Mutating an antibody against a YlbE-like protein

The binder covers a mostly helical surface near the N-terminus of a YlbE-like protein from Bacillaceae, where hydrophobic and aromatic side chains lie beside a run of positive charges. All structures and binding outcomes here are predictions from modeled complexes, not measurements.

The target sequence is: MRKDVMEQLRTNKELIEFVRAQPHWYRKLSRDPRDIYSAQIAALHHFEKTIPHKVQKFSNNVQMASMMMHMFSSMNSQS

The starting antibody Fv is: VH: EVQLVQSGPELKKPGASVKVSCKASGYNFTLHMINWVRQAPGQGLEWMGWILAFLDGSTYADDFKGRFVFSLDTSVSTAYLQISSLKAEDTAVYYCERDGGTDNWGQGTLVTVSS VL: DIQVTQSPSSLSASVGDRVTITCITSTDIDNDLNWYQQKPGKVPKLLISGASTLQPGVPSRFSGSGSGTDFTLTISSLQPEDVATYYCLQDESDPLTFGQGTKVEIK

Here is the predicted structure of the unmutated complex.
């Protein structure tokens, strides 16, 4: 698992809760770190259906993680 | 190089217990799932579930909820499958596999249960 | 749970024949289907991941195709060393589900 994806899982409680509920996303992220974007979209949809009051908090955390991933991409072209 | 090395074959009587080990090397053990897969003689592959240290979690397929218990010892990078109250139908080869849907399999452990 | 129906259960073909094996899933799994080869007494070997990605060291006569619910493993020219049982595996969601297997034999 790529270090930046691991950091997102360690720091985004809503994302790790989603991955615990749908563990196949953990397998996808282990194989291809670019699946983090699809995982974030899937997590947003999951919270909209089940725990809608967490949607804003999750969206804020995704924006923070996207800024970090953009910074990594600017320093390193690897995904 | 990723390697999964399993414990040797077991011959047991009905009602006994068995503990199969799967020692991992070549990767960060705590960050990858260990899946368990069963294959009864002459039968197909059957997914049993997974265990993962990072999520502090495990999942069991419905047919394996009860007598089958997954555990980890992260200090020696080893996963365990324990089967209690063994039945003749538990006779199978048991595989550990990293992550699920990969090419990183243990060599298999034959567990034979006969009266 | 996602059901996986693999067909045929067995087949017999001549060396050089084109062989196809299919897996059909009960729901759309995008491309989250893998193909394994298992020879007697051996561990399963991954041939194809993600429906169509050939694994390193796998002969180019093997190919995978499909997405959604219908998937195919093709052996373009069957060789004697291809005698094995083949399994598909969906890894879209838990529980992971293997197909029932296809035993391939030489006539």
């Amino acid at each position: 698992m790529r270090k930046d994806v691991m950091e997102q899982l360690r720091t985004n409680k809503e994302l790790i809760e989603f991955v615990r509920a749908q563990p196949h996303w953990y397998r996808k992220l282990s194989r291809d770190p670019r699946d983090i974007y699809s995982a974030q979209i899937a997590a947003l949809h999951h919270f909209e259906k089940t725990i809608p009051h967490k949607v804003q908090k999750f969206s804020n955390n995704v924006q923070m993680a996207s800024m970090m991933m953009h910074m990594f991409s600017s320093m390193n072209s690897q995904s | 190089e990723v390697q999964l090395v399993q414990s040797g074959p077991e011959l047991k009587k009905p009602g006994a217990s068995v503990k199969v080990s799967c020692k991992a090397s070549g990767y960060n053990f705590t960050l990858h799932m260990i899946n368990w897969v069963r294959q009864a003689p002459g039968q197909g592959l059957e997914w049993m579930g997974w265990i993962l240290a990072f999520l502090d979690g495990s999942t069991y397929a419905d047919d394996f909820k009860g007598r089958f218990v997954f555990s980890l010892d992260t200090s020696v990078s080893t996963a365990y499958l324990q089967i209690s109250s063994l039945k003749a139908e538990d006779t199978a080869v048991y595989y550990c596999e990293r992550d699920g849907g990969t090419d990183n399999w243990g060599q298999g452990t034959l567990v034979t249960v006969s009266s | 749970d996602i059901q996986v129906t693999q067909s045929p259960s067995s087949l017999s073909a001549s060396v050089g024949d084109r062989v196809t094996i299919t897996c059909i899933t009960s729901t759309d799994i995008d491309n989250d289907l893998n193909w394994y080869q298992q020879k007697p007494g051996k561990v399963p070997k991954l041939l194809i991941s993600g429906a169509s990605t050939l694994q390193p060291g796998v002969p180019s006569r093997f190919s995978g195709s499909g997405s959604g619910t219908d998937f195919t493993l093709t052996i373009s020219s069957l060789q004697p060393e291809d005698v094995a049982t083949y399994y598909c595996l969906q890894d879209e969601s838990d529980p992971l589900t293997f197909g029932q297997g296809t035993k391939v034999e030489i006539k």

Binder residues are marked HC (heavy chain) or LC (light chain) and numbered sequentially along each chain, not by an antibody scheme. Unmarked residues are the target's. Initially, HC CDR-H1 and CDR-H2 cover Met6, Leu9, Arg10, Ile16, Val19, Arg20, Pro23 and Tyr26, while LC aspartates pair with Arg27, Lys28 and Arg31. Each candidate is made from the best design so far and compared with it.

Relative to the starting design, LC D91W gives a predicted binder of about equal strength. In CDR-L3, LC Asp91 forms a salt bridge with Arg31. Tryptophan instead packs against Lys28 and Arg31, and HC Gly101 gains a backbone hydrogen bond to Arg31. These contacts may offset the lost charge pair. The mutation is not kept.

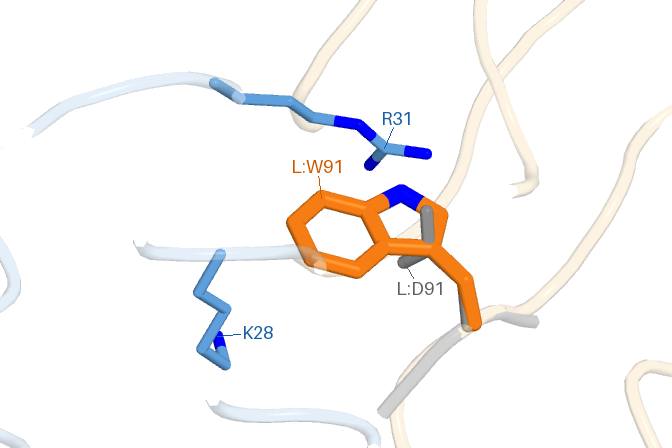
LC D91W is shown with target Lys28 and Arg31, with the old side chain gray, the new one orange and target residues blue. Here and below, any dashes link polar atoms that lie close in one sampled model; the discussion ignores those that don't recur across predictions.

Versus the best design so far, HC W50K is predicted to bind worse. HC Trp50 in CDR-H2 rests against Pro23, and with lysine the complex cannot be modeled reliably. A flat aromatic ring suits proline, whereas lysine probably offers a poorer surface and brings positive charge toward an already basic patch.

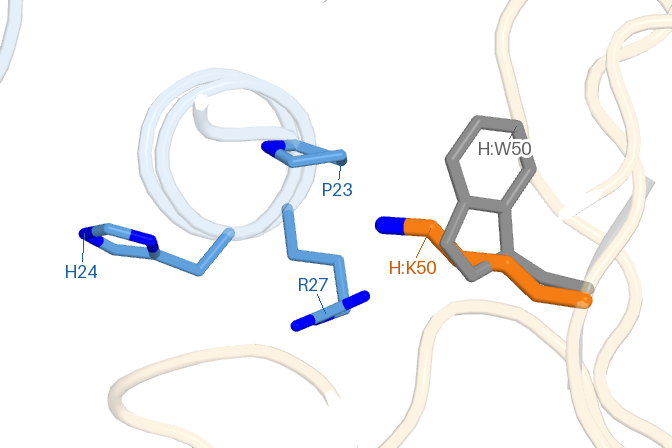
HC W50K is laid onto the earlier design's pose, near target Pro23, His24 and Arg27.

Predicted binding after HC F54L is weaker. HC Phe54 in CDR-H2 nestles among Met6, Leu9, Arg10, Ile16 and Tyr26, and the leucine candidate finds no convincing placement. Leucine is still hydrophobic, so the ring's size and shape likely matter here.

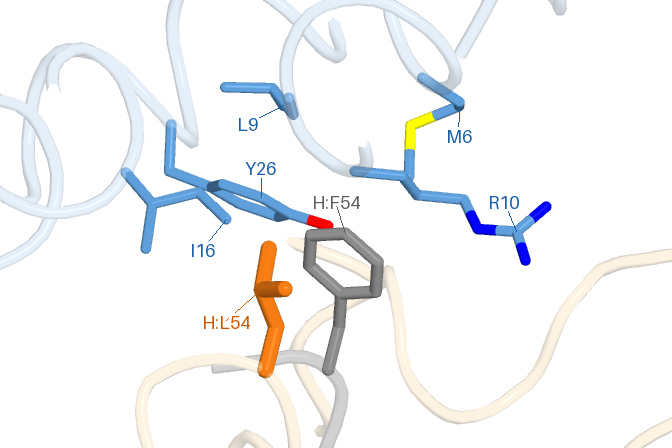
HC F54L is shown with target Met6, Leu9, Arg10, Ile16 and Tyr26.

Relative to the best design so far, HC T102Q makes a roughly equivalent binder in the prediction. HC Thr102 in CDR-H3 only grazes Arg31. The longer glutamine comes near Arg27 and Ser30 as well but engages nothing firmly, so threonine stays.

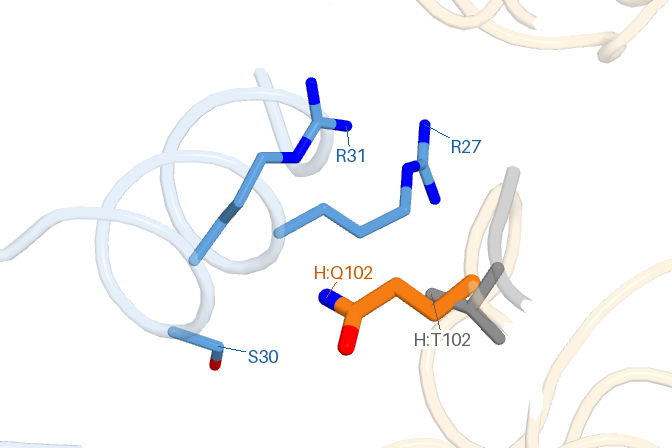
HC T102Q is shown with target Arg27, Ser30 and Arg31.

Against the same design, HC M33W is expected to bind worse. HC Met33 in CDR-H1 fits against Pro23, Tyr26 and Arg27, but with tryptophan the binding geometry becomes uncertain. Flexible methionine can adapt to a tight space that a large, rigid ring probably overfills.

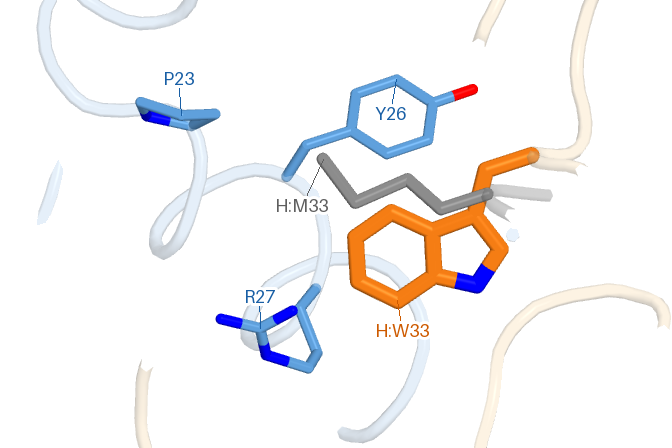
HC M33W is shown with target Pro23, Tyr26 and Arg27.

Modeled binding after LC S93Y is about the same. LC Ser93 in CDR-L3 brushes His24 and Arg27, and tyrosine only brushes Arg27. Neighboring LC Glu92 gains a salt bridge with Lys28, without a clear benefit, and the mutation is dropped.

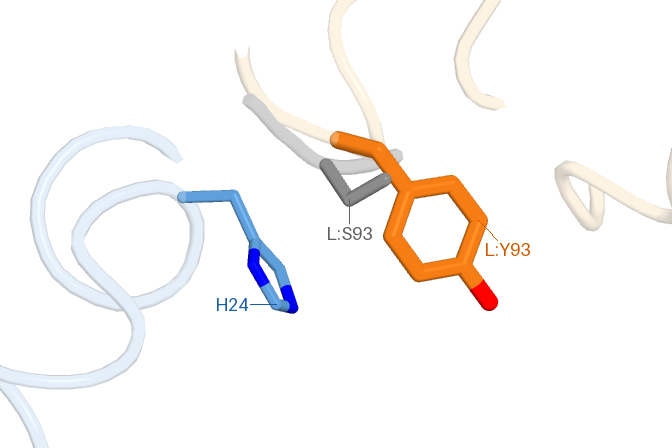
LC S93Y is shown with target His24.

Relative to the best design so far, LC L96P makes a better predicted binder. Both leucine and proline at this CDR-L3 position pack against Arg27, so the new contacts lie elsewhere: LC Asp91 adds a salt bridge with Arg27, and HC Asp99 settles against Ser30. The compact, rigid proline may shape the loop so that its neighbors meet the target more closely. This candidate becomes the best design so far.

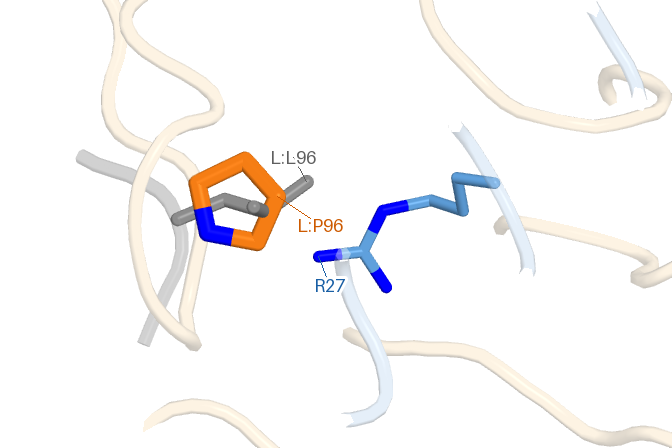
LC L96P is shown with target Arg27.

Versus that new design, HC L55S is predicted to bind far worse. HC Leu55 in CDR-H2 lies against Ile16, Arg20 and Tyr26, and its backbone hydrogen-bonds to Arg20. The serine candidate yields no dependable model of the complex. Serine retains the same backbone groups, which points to the lost hydrophobic side chain as the likely cause.

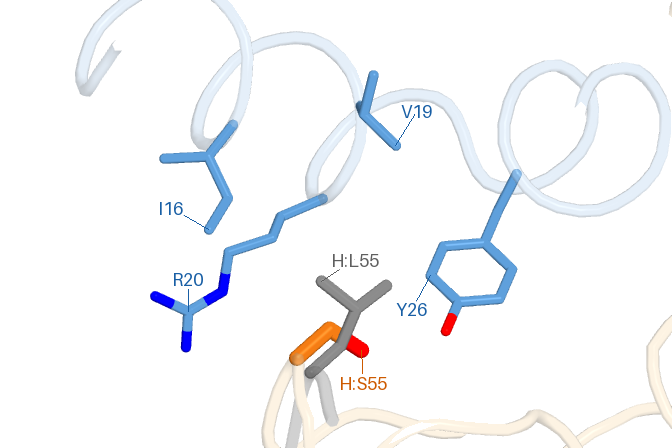
HC L55S is shown with target Ile16, Val19, Arg20 and Tyr26.

Computed binding after LC D94T is far weaker. LC Asp94 in CDR-L3 forms a salt bridge with Arg27, and with threonine the binder has no well-defined position on the target. Threonine removes the charge but also branches close to the backbone, which may fit this loop poorly. This candidate alone cannot separate the two effects.

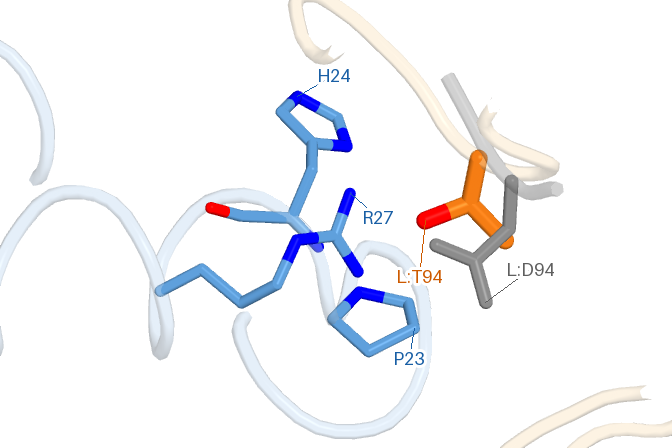
LC D94T is shown with target Pro23, His24 and Arg27.

Relative to the best design so far, HC G100P makes a poorer binder in the prediction. The backbone of HC Gly100 in CDR-H3 hydrogen-bonds to Arg31, and proline exchanges that bond for packing on Arg27. HC Asp99 loses Ser30, while HC Leu55 shifts its packing from Arg20 to Val19. The loop may need glycine's small size or backbone freedom.

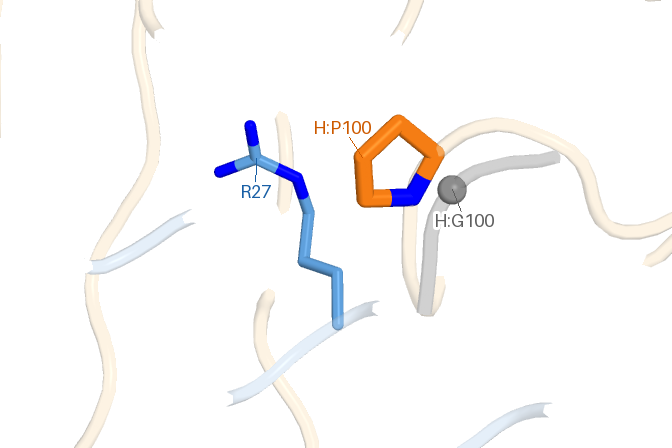
HC G100P is shown with target Arg27.

Versus the best design so far, HC N35S is expected to bind about equally well. HC Asn35 in CDR-H1 only skims Arg27, and the shorter serine has no lasting contact with the target. Little seems to be at stake, and asparagine stays.

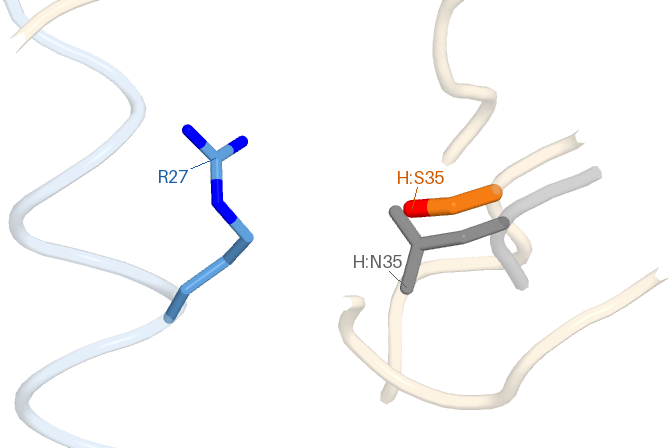
HC N35S is shown with target Arg27.

Predicted binding after HC L31W is stronger. HC Leu31 in CDR-H1 packs against Met6 and makes a backbone hydrogen bond to Tyr26. Tryptophan preserves both and extends over Met1 and Lys3. There appears to be room at this edge for a broad ring to cover methionine and the hydrocarbon part of lysine. The mutation joins LC L96P in the best design so far.

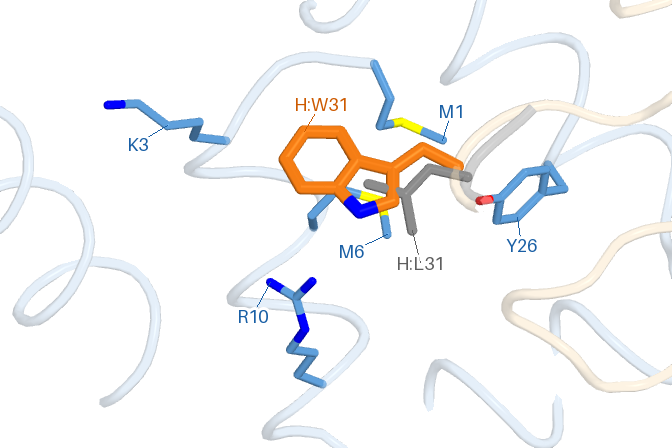
HC L31W is shown with target Met1, Lys3, Met6, Arg10 and Tyr26.

Relative to this updated design, HC G100Y makes a poorer predicted binder. Tyrosine packs against Arg27 and Arg31, but the glycine's backbone hydrogen bond to Arg31 disappears, and HC Leu55 again loses its packing on Arg20. With both proline and tyrosine doing worse, added bulk here seems to disturb the wider fit.

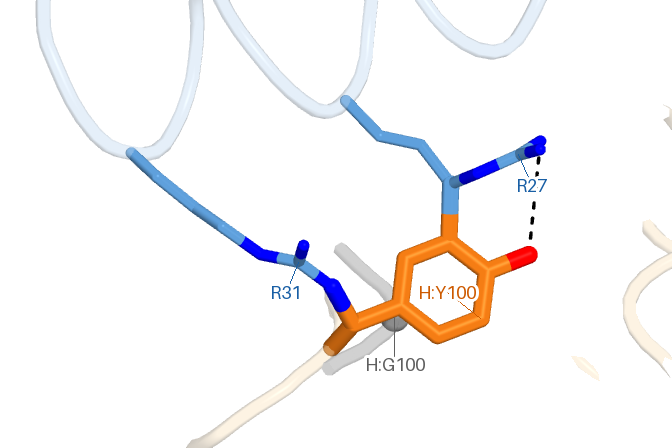
HC G100Y is shown with target Arg27 and Arg31.

Versus the best design so far, LC D32Q binds about equally well in the model. LC Asp32 in CDR-L1 forms a salt bridge with Lys28, whereas neutral glutamine makes only glancing contact with Lys28 and Arg31. The bridge may contribute little, as is common when water competes for the charges. Aspartate is retained.

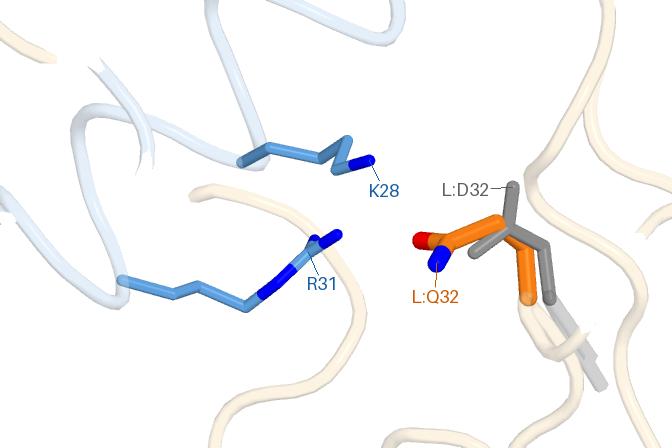
LC D32Q is shown with target Lys28 and Arg31.

Expected binding after LC D94G is about the same. LC Asp94 now packs against Pro23 besides pairing with Arg27, and glycine gives up both for a faint contact with Arg27. The salt bridge therefore looks dispensable, and the earlier threonine result more likely reflects shape or backbone preference than charge. The mutation is not carried forward.

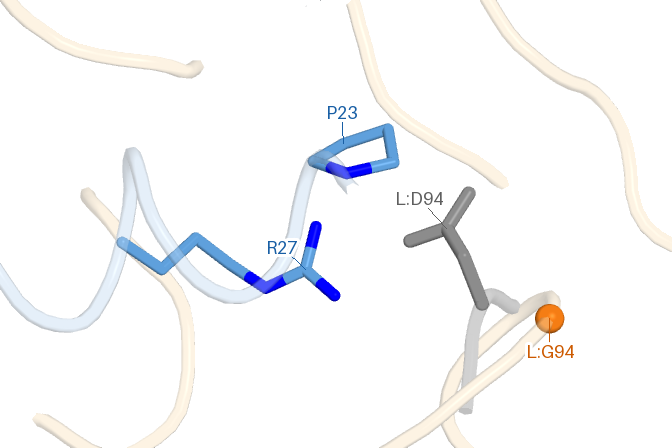
LC D94G is shown with target Pro23 and Arg27.

Relative to the best design so far, HC G101E makes a better predicted binder. HC Gly101 in CDR-H3 hardly reaches Arg31. The glutamate side chain hydrogen-bonds to the backbone of Met1, its own backbone bonds to that of Ser30, and HC Asp99 gains packing against Arg31. Although an acid suits this basic surface, the gain seems to come through hydrogen bonds, as the glutamate forms no salt bridge. The mutation is kept.

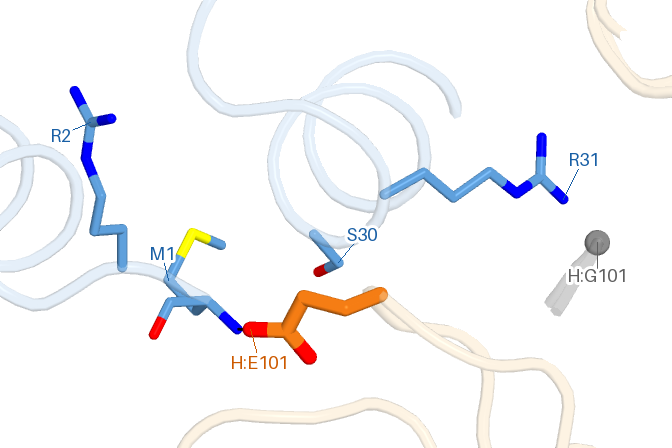
HC G101E is shown with target Met1, Arg2, Ser30 and Arg31, with the old binder laid onto the new pose.

Versus that design, HC A53E is predicted to bind about equally well. Neither alanine nor glutamate at this CDR-H2 position holds a contact with the target, so the added charge apparently finds no partner. Alanine stays.

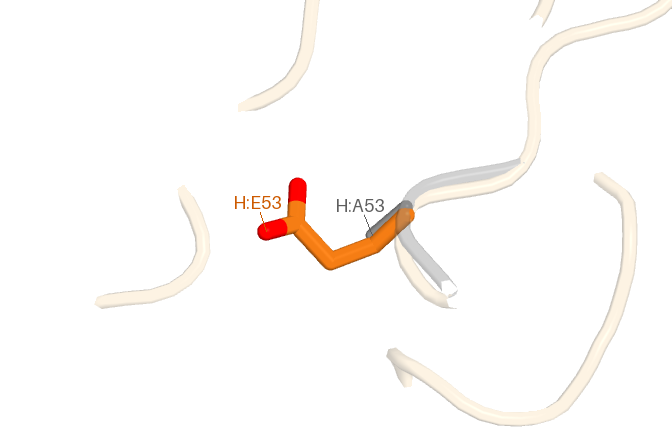
HC A53E is shown with no target residue close enough to be drawn.

The best design overall carries LC L96P + HC L31W + HC G101E. It is predicted to bind far better than the start, with moderate confidence in the modeled interface.

Its sequence is: VH: EVQLVQSGPELKKPGASVKVSCKASGYNFTWHMINWVRQAPGQGLEWMGWILAFLDGSTYADDFKGRFVFSLDTSVSTAYLQISSLKAEDTAVYYCERDGETDNWGQGTLVTVSS VL: DIQVTQSPSSLSASVGDRVTITCITSTDIDNDLNWYQQKPGKVPKLLISGASTLQPGVPSRFSGSGSGTDFTLTISSLQPEDVATYYCLQDESDPPTFGQGTKVEIK

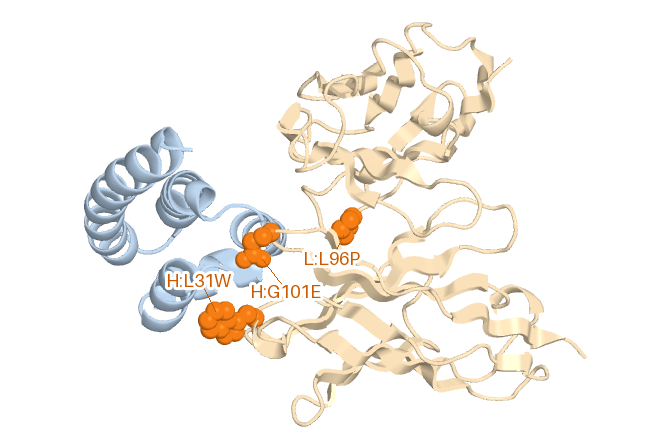
The final complex is shown with the target pale blue, the binder pale orange and the side chains that differ from the start as orange spheres.

The predictions favor a closely fitted hydrophobic surface over the target's patch around Met6, Pro23 and Tyr26: aromatic rings at HC Trp50 and HC Phe54, flexible HC Met33, and nonpolar HC Leu55. Toward the target's N-terminus, they favor the large ring of HC Trp31 and the hydrogen-bonding side chain of HC Glu101. Beside Arg27 and Arg31, they favor compact LC Pro96 and small HC Gly100, although the glycine's hydrogen bond is not evident in the final model.

Acidic residues complement Arg27, Lys28 and Arg31, but LC Asp32, LC Asp91 and LC Asp94 each tolerate a neutral replacement in the design where it is tested. The predictions argue against shrinking HC Phe54 or HC Leu55, enlarging HC Met33 or HC Gly100, and putting lysine at HC position 50 or threonine at LC position 94.